Interviewer: The target is a bacterial DUF4440 domain-containing protein: MSTKHHTEKLNPDLDPGLLKAHKAYEAAINSNDTEQVMAMYDKDAEILQPDGPIVTGLDNIRQWVADYFGAYHTHWTKIPTKNFVFGDFGFDEGIDTAVDTPRDGGKPIHWDCKGILVYKRQENGEWRIFRDIWNNTTPPKEGD

The starting antibody Fv, numbered sequentially along each chain, is: VH: EVQLQQSGPELVKPGASVKISCKASGYISKFEISNWMKQSPEKSLEWIGEIHLFFRRRTDNQKFKAKATLTVDKSSSTAYMQLKSLTSEDSAVYYCARTSRNYWGQGTSVTVSS VL: DIVLTQSPASLAVSLGQRATISCRASESLQYEDITVLQWYQQKPGQPPKVLIYAASKLASGVPARFSGSGSGTDFSLNIHPVEEDDIAMYFCQQLYSDDQTFGGGTKLEIK

In silico complex, binder last:
Amino acid sequence: MSTKHHTEKLNPDLDPGLLKAHKAYEAAINSNDTEQVMAMYDKDAEILQPDGPIVTGLDNIRQWVADYFGAYHTHWTKIPTKNFVFGDFGFDEGIDTAVDTPRDGGKPIHWDCKGILVYKRQENGEWRIFRDIWNNTTPPKEGD
Amino acid sequence: EVQLQQSGPELVKPGASVKISCKASGYISKFEISNWMKQSPEKSLEWIGEIHLFFRRRTDNQKFKAKATLTVDKSSSTAYMQLKSLTSEDSAVYYCARTSRNYWGQGTSVTVSS
Amino acid sequence: DIVLTQSPASLAVSLGQRATISCRASESLQYEDITVLQWYQQKPGQPPKVLIYAASKLASGVPARFSGSGSGTDFSLNIHPVEEDDIAMYFCQQLYSDDQTFGGGTKLEIK
């Protein structure tokens, strides 16, 4: 799976508003700042994580995000591949890679993933995350 | 803050098995990795292995692969280490620790005597 | 296995002076852009406590008088100024290999 972000041409049919939201979410995650990530979510957002229960409610999502950043310093590369808008919802399919560096000084863990982000249009026209679902393309490589 | 509570001391005979538990006294993230260490009476620390709570993956020190089995109970956020076929060489204090390694259990003394 | 050799085995230092503890690895501990070496303090009757991770980064709540340095195979823990509370055993640990190992330890005492 290619994770080259900067040098690859993005699909020219990608909706510009969803692309902007995609980049903002990637940047928020890469800030490793819980509050920056929380600002990206719709009030009714859910996280559909691999190998775990759905995370429902902003308080629970905040705890999940805080736990993740508490355990790792993370870097994600999120490449949108297809998107479209239907009414007040946007659908944003992508492929991702990530490197999670344990804060206890252990070796980094590499992830390859794919998923869909569903955005909900806000009254001010901004897109916020309504659903985030992903799963591994391959098992995590570090520690195998 | 967060405290890891290990099960109590074990006095056992050669050939027996013991299972040491390690439970957090409060909430602990499923993203954490549970590590296990052996400290022999003469001071040496040895890493036994790790198990990821969320992914349930194990990485075992080859030296301990036949001796120790690491498991996790996700519903109680409790990690376990089972030591089997015990000999006097297994007498030590055993510690669990979480990913940050700022949170260690109090240690579990295992004494193997005939 | 990666062997970690600590020196000295025992060190006596006057209050307010500098203590330096060495850890030498049999192989490089550099993994990508990170050096996977940690330092621990263990006071009598207590579990170990992490002081330094990634060779040089202070763990949360650790005073700035502790510092770590080094790269590749040669590492040092420095304590300056030494205080009475620093009487303990100190260990290095490598997390580079799947068979993680500890150094043999260094006992710090006050003269």

Designer: All structures and outcomes here come from a prediction model, and none has been tested by experiment.

Interviewer: What does VH S29N do in CDR-H1?

Designer: It is predicted to strengthen binding greatly. Serine only rests against target D67. Asparagine keeps that contact and hydrogen-bonds to the D67 backbone, while the backbone of VH K30 also bonds to D67. The longer amide probably helps fasten the loop to this helix. This mutant becomes the reference.

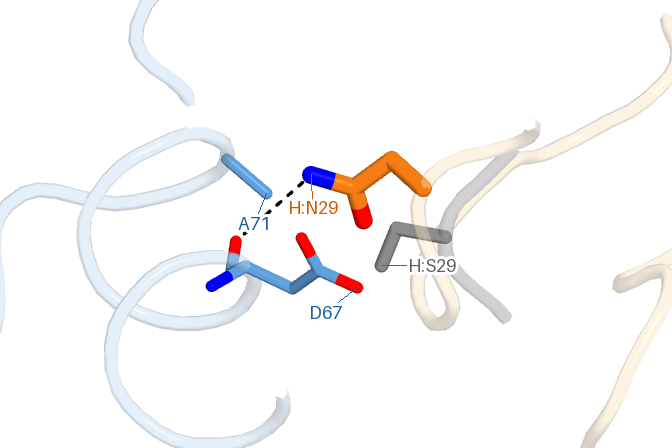
VH S29N near target D67 and A71, with the old side chain gray, the new one orange and the target blue. Throughout, dashed lines are the polar contacts of just the one model drawn; the text follows the consensus of the predictions, so the two can differ.

Interviewer: What about VH F31Y in CDR-H1 with VL A54Q in CDR-L2?

Designer: The calculation disfavors the pair. Tyrosine hydrogen-bonds to target W64 and keeps phenylalanine's contacts with D67, Y68, A71 and Y72. Glutamine settles against target G105, which alanine only grazes. These contacts don't explain the loss, and the reference stays.

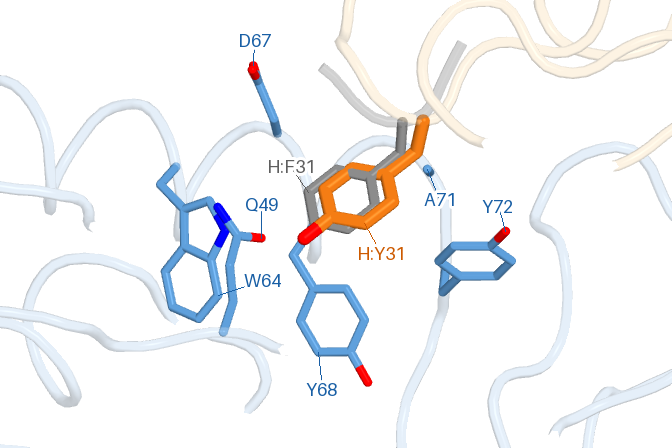
VH F31Y among target W64, D67, Y68, A71 and Y72.

Interviewer: And VL V36L, in CDR-L1?

Designer: This mutant is predicted to bind much more tightly. Valine lies against target G106 and K107, whereas leucine reaches K107 and P108, and the proline ring probably suits its longer hydrocarbon chain. Across the interface, VH K30 and F54 gain contact with target Q49, and VH F31 gains a backbone hydrogen bond to Y72, though the K30 bond to D67 and the F31 contact with A71 go. This is the new reference.

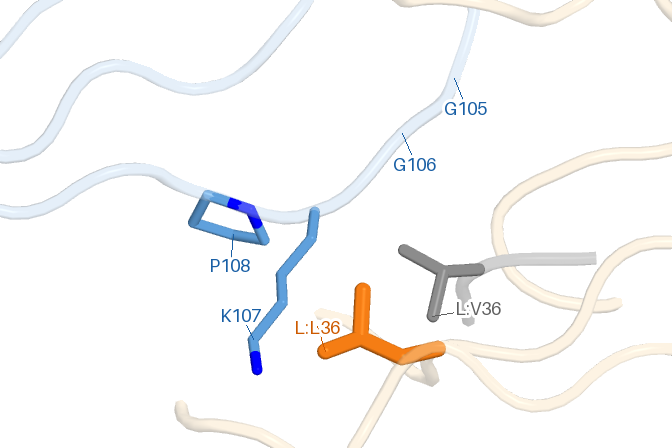
VL V36L beside target G106, K107 and P108.

Interviewer: How does VH R58L fare in CDR-H2?

Designer: It is computed to be unfavorable, so it is dropped. Arginine only brushes the target's tail, K141 to D144. Leucine touches E142 and makes a backbone hydrogen bond with K141, but VH R56 loses target P140. A positive charge may suit this mostly acidic tail even without close contact.

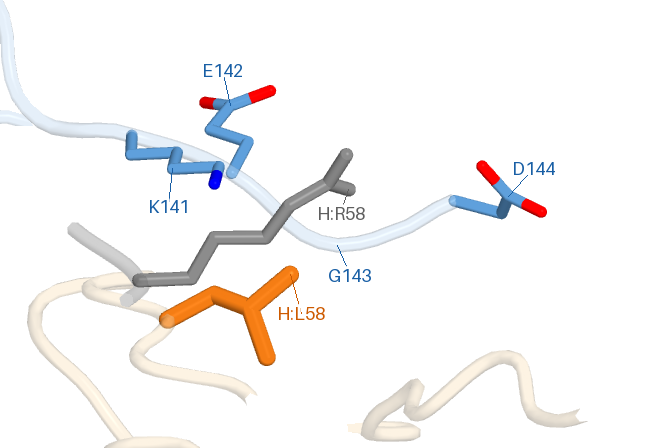
VH R58L near target K141 to D144.

Interviewer: Suppose VH F31M is combined with VL L36Y?

Designer: The calculation strongly disfavors that. Methionine keeps target W64, D67 and Y68 but loses Y72. Tyrosine keeps target P108 and trades K107 for a hydrogen bond to H110. The binder shifts, and VH K30 and F54 lose target Q49. Either mutation could be responsible, and neither is kept.

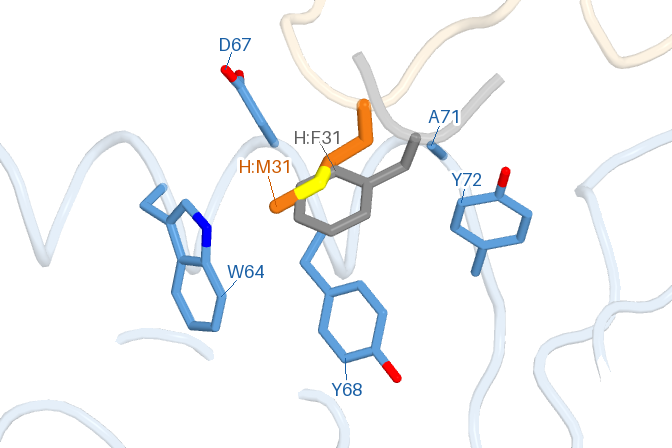
VH F31M among target W64, D67, Y68 and Y72.

Interviewer: What happens with VH R58F?

Designer: It is predicted to weaken binding, leaving the reference unchanged. The ring lies against target G143, but VH F54 loses D51 and VH R56 again loses P140. Both hydrophobic replacements do worse, which suggests that arginine's charge or its influence on the loop matters.

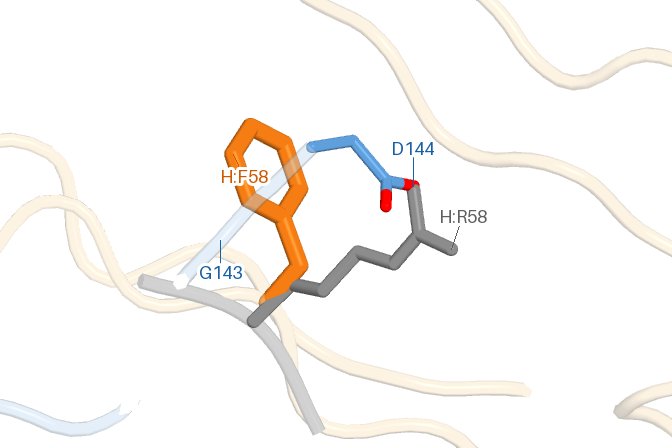
VH R58F near target G143 and D144, with the old binder overlaid on the new pose.

Interviewer: And VH F54T in CDR-H2 with VL I34F in CDR-L1?

Designer: The calculation favors this mutant, and it becomes the reference. Threonine largely gives up phenylalanine's contacts with target Q49, D51 and G52, while the new VL ring lies on T101 instead of isoleucine's partner, P108. VL S97 gains a backbone hydrogen bond to target K107, although VL L36 loses K107 and VH K30 loses Q49. The credit can't be divided between the mutations.

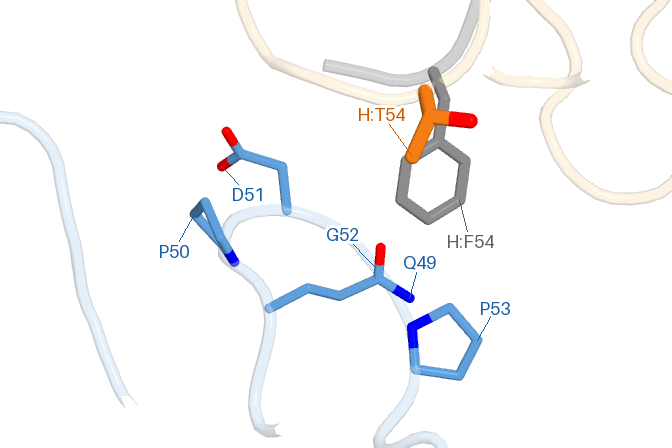
VH F54T beside target Q49, D51 and G52.

Interviewer: What does VL Y53R do in the framework?

Designer: It is computed to be very unfavorable and is discarded. Tyrosine rests on target D104 and G105, while arginine hydrogen-bonds to the backbone of R103 and D104. The binder moves, bringing VH E50 near the like-charged D104 and costing VH contacts with target P50, Y72 and I109. A flat ring may seat this loop better.

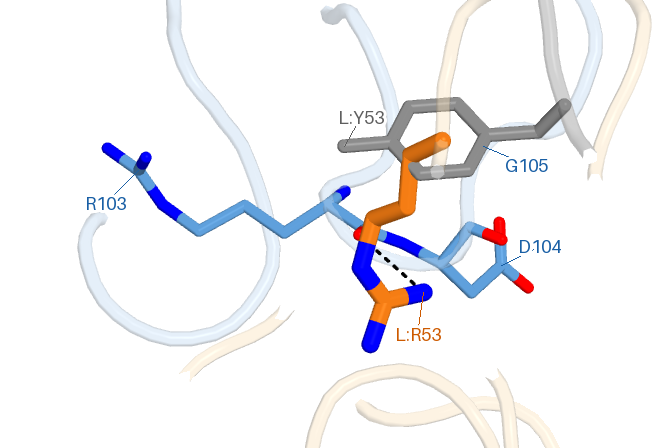
VL Y53R beside target R103, D104 and G105.

Interviewer: How about VH T54H with VL L36P?

Designer: Predicted binding is about the same, so the reference stands. Histidine hydrogen-bonds to target Q49, which threonine hardly reaches. Proline has no stable contact where leucine meets target P108, and VL F34 loses T101. A gain may be offsetting a loss.

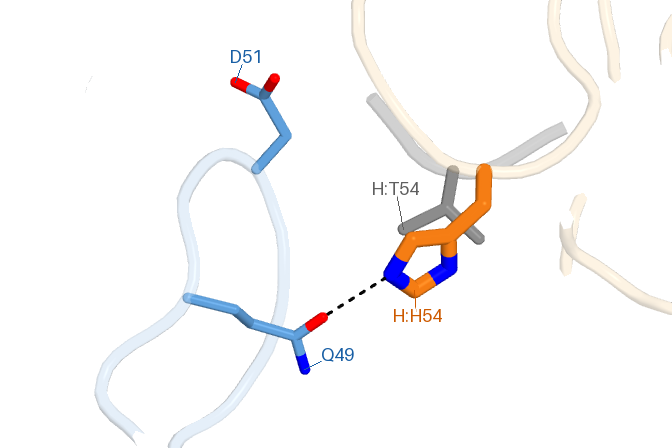
VH T54H near target Q49 and D51.

Interviewer: And VH F55Q with VH R57I, both in CDR-H2?

Designer: Together they are predicted to weaken binding sharply. Glutamine only skims target P50 and W111, which phenylalanine lies against. Isoleucine keeps W111 but loses arginine's contact with I109 and its hydrogen bond to the H110 backbone. VH I33 loses I109 too. This hydrophobic patch is probably left poorly covered, and both original residues stay.

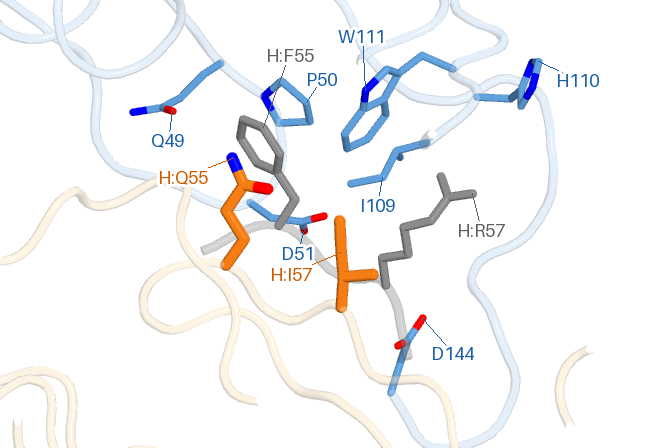
VH F55Q and R57I near target P50, I109, H110 and W111.

Interviewer: What about VH T54R alone?

Designer: The calculation is essentially indifferent, and threonine stays. Arginine adds hydrogen bonds to target Q49 and the backbone of P50 and D51. Those bonds may merely replace ones to water.

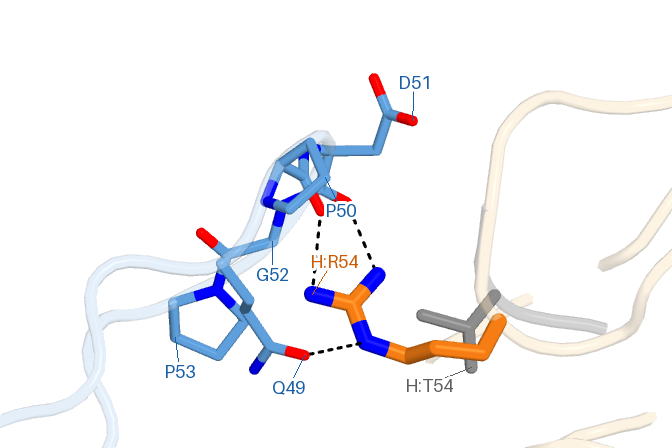
VH T54R beside target Q49, P50 and D51.

Interviewer: How does VH F31L fare with VH S100D in CDR-H3?

Designer: It is computed to be about neutral and isn't adopted. Leucine keeps target W64, D67, Y68 and the backbone bond to Y72, losing only the packing on Y72. Aspartate loses serine's contact with target G105 and puts a negative charge beside D104. New contacts, from VH Y27 to target Q63 and VL Y53 to R103, may compensate.

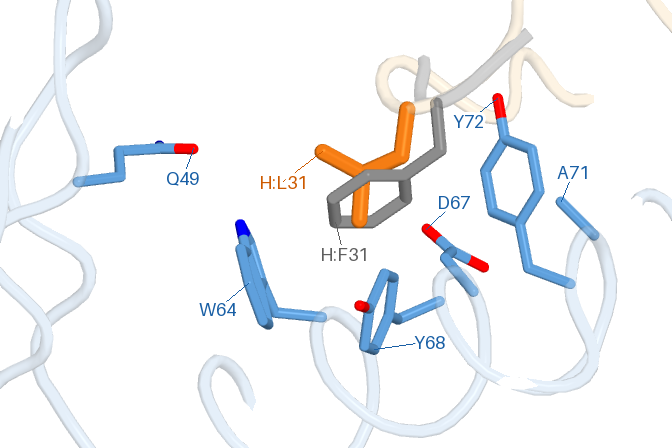
VH F31L among target W64, D67, Y68 and Y72.

Interviewer: And VH S100L?

Designer: That mutant is predicted to bind more weakly, so serine stays. Leucine leaves target D104 and G105 for A71. VH T99 loses target P102 and VL S97 loses K107, though VL E32 gains a bond to H110. A bulky hydrophobic side chain seems to fit poorly against this polar loop.

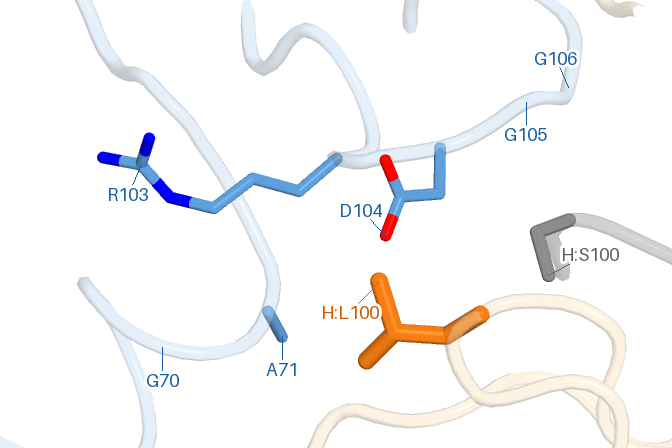
VH S100L near target A71, D104 and G105.

Interviewer: What comes of VH F55D with VL D98W in CDR-L3?

Designer: The pair is strongly disfavored by the calculation and is dropped. The model cannot place this binder reliably, so its contacts are unknown. Replacing the ring on target P50 and W111 with a charge is a plausible cause, but so is putting tryptophan where aspartate only grazes K107 and K141.

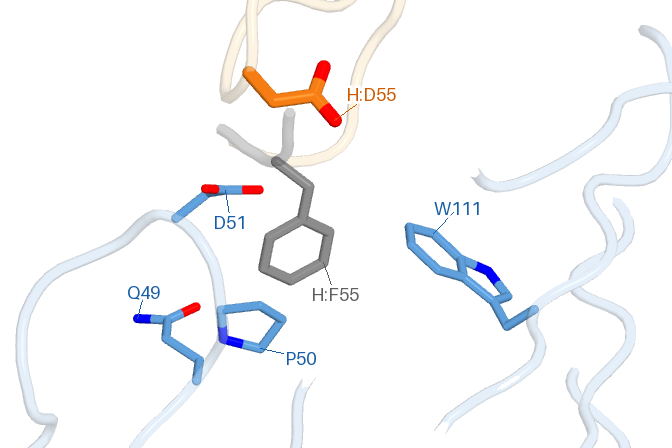
VH F55D with target P50, D51 and W111.

Interviewer: And VH F31S with VL D98G?

Designer: Predicted binding is much weaker, and the reference holds. Serine keeps the backbone bond to target Y72 but none of the packing on W64, D67, Y68 or Y72. Glycine makes no lasting contact. The binder shifts, and VH R56 loses target D51 and P140. Emptying the aromatic cluster may be the cause, though glycine could also loosen CDR-L3.

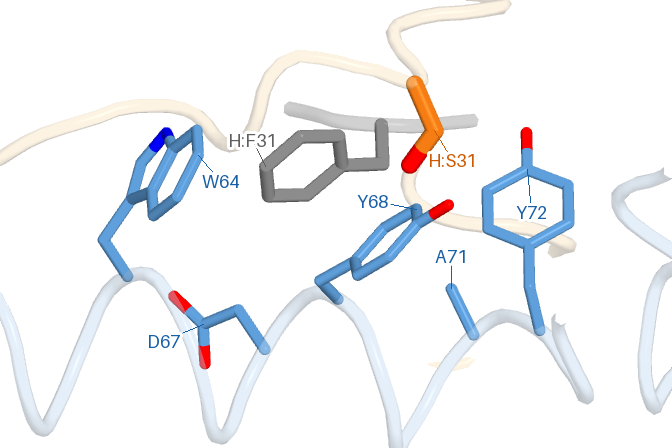
VH F31S among target W64, D67, Y68 and Y72.

Interviewer: What about VH R56N in CDR-H2 with VL Q100Y in CDR-L3?

Designer: This is computed to be unfavorable and isn't kept. Asparagine adds a hydrogen bond to target D51 but loses P140. Tyrosine leans on target K107, which glutamine scarcely meets. Meanwhile VH T99 and S100 lose target P102, D104 and G105, which may outweigh the gains.

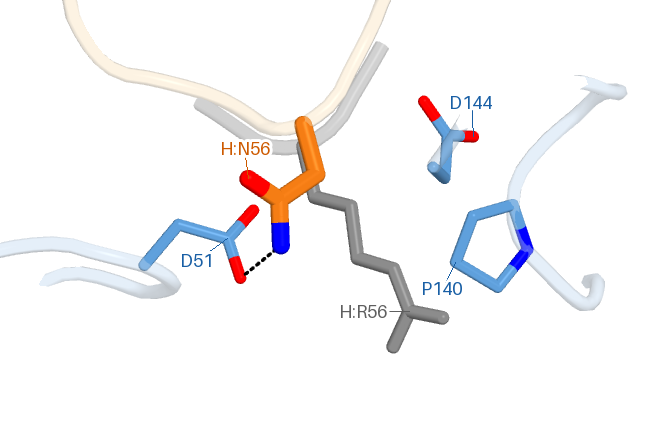
VH R56N near target D51 and P140.

Interviewer: And VL L36E with VL Y53M?

Designer: The calculation disfavors them heavily. Glutamate still touches target P108, and methionine still touches D104 and G105, but VH S100 loses G105 and VL S97 loses K107. A charge against proline or the missing ring could each hurt, though the contacts say little about why the drop is so large.

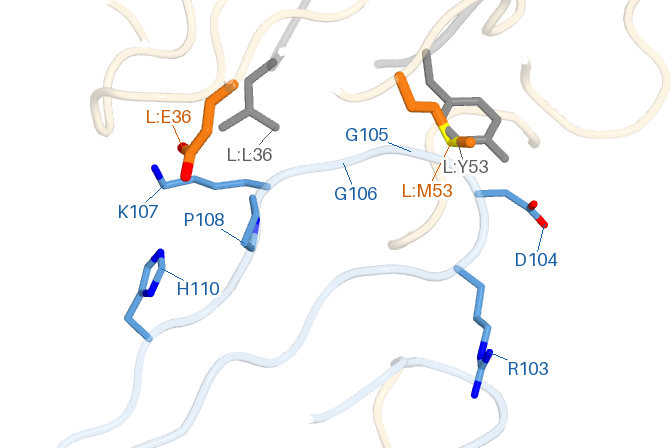
VL L36E and Y53M beside target D104, G105 and P108.

Interviewer: Which design is best overall?

Designer: The one with VH S29N and F54T plus VL I34F and V36L. It has a confidently modelled interface and is predicted to bind far more tightly than the start: VH: EVQLQQSGPELVKPGASVKISCKASGYINKFEISNWMKQSPEKSLEWIGEIHLTFRRRTDNQKFKAKATLTVDKSSSTAYMQLKSLTSEDSAVYYCARTSRNYWGQGTSVTVSS VL: DIVLTQSPASLAVSLGQRATISCRASESLQYEDFTLLQWYQQKPGQPPKVLIYAASKLASGVPARFSGSGSGTDFSLNIHPVEEDDIAMYFCQQLYSDDQTFGGGTKLEIK

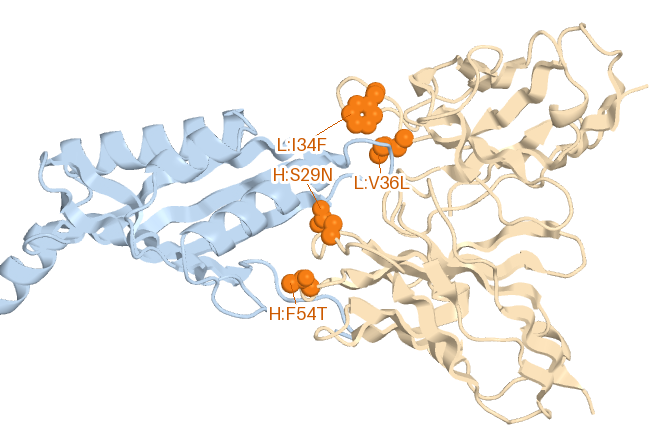
The final complex, with the target pale blue, the binder pale orange and the changed side chains as orange spheres.

Interviewer: So what does this target want from a binder?

Designer: The predictions most clearly favor asparagine at VH 29, bonding to the target D67 backbone, and leucine at VL 36, against P108. They also favor VL F34, on target T101, paired with VH T54, where extra hydrogen bonds bring no evident gain.

Mostly from paired mutations, they appear to favor phenylalanine or perhaps leucine at VH 31 against target W64 and Y68, and VH F55 and R57 over P50, I109 and W111. Along the target loop from P102 to K107, they favor tyrosine at VL 53, a small residue at VH 100 and backbone bonds from CDR-L3. VH R56 and R58 are best kept near target D51 and the acidic tail.

They argue against hydrophobic residues at VH 58, leucine at VH 100, arginine at VL 53 and, less certainly, polar replacements for VH F31 and F55. A new hydrogen bond seldom helps in these predictions when packing elsewhere is lost.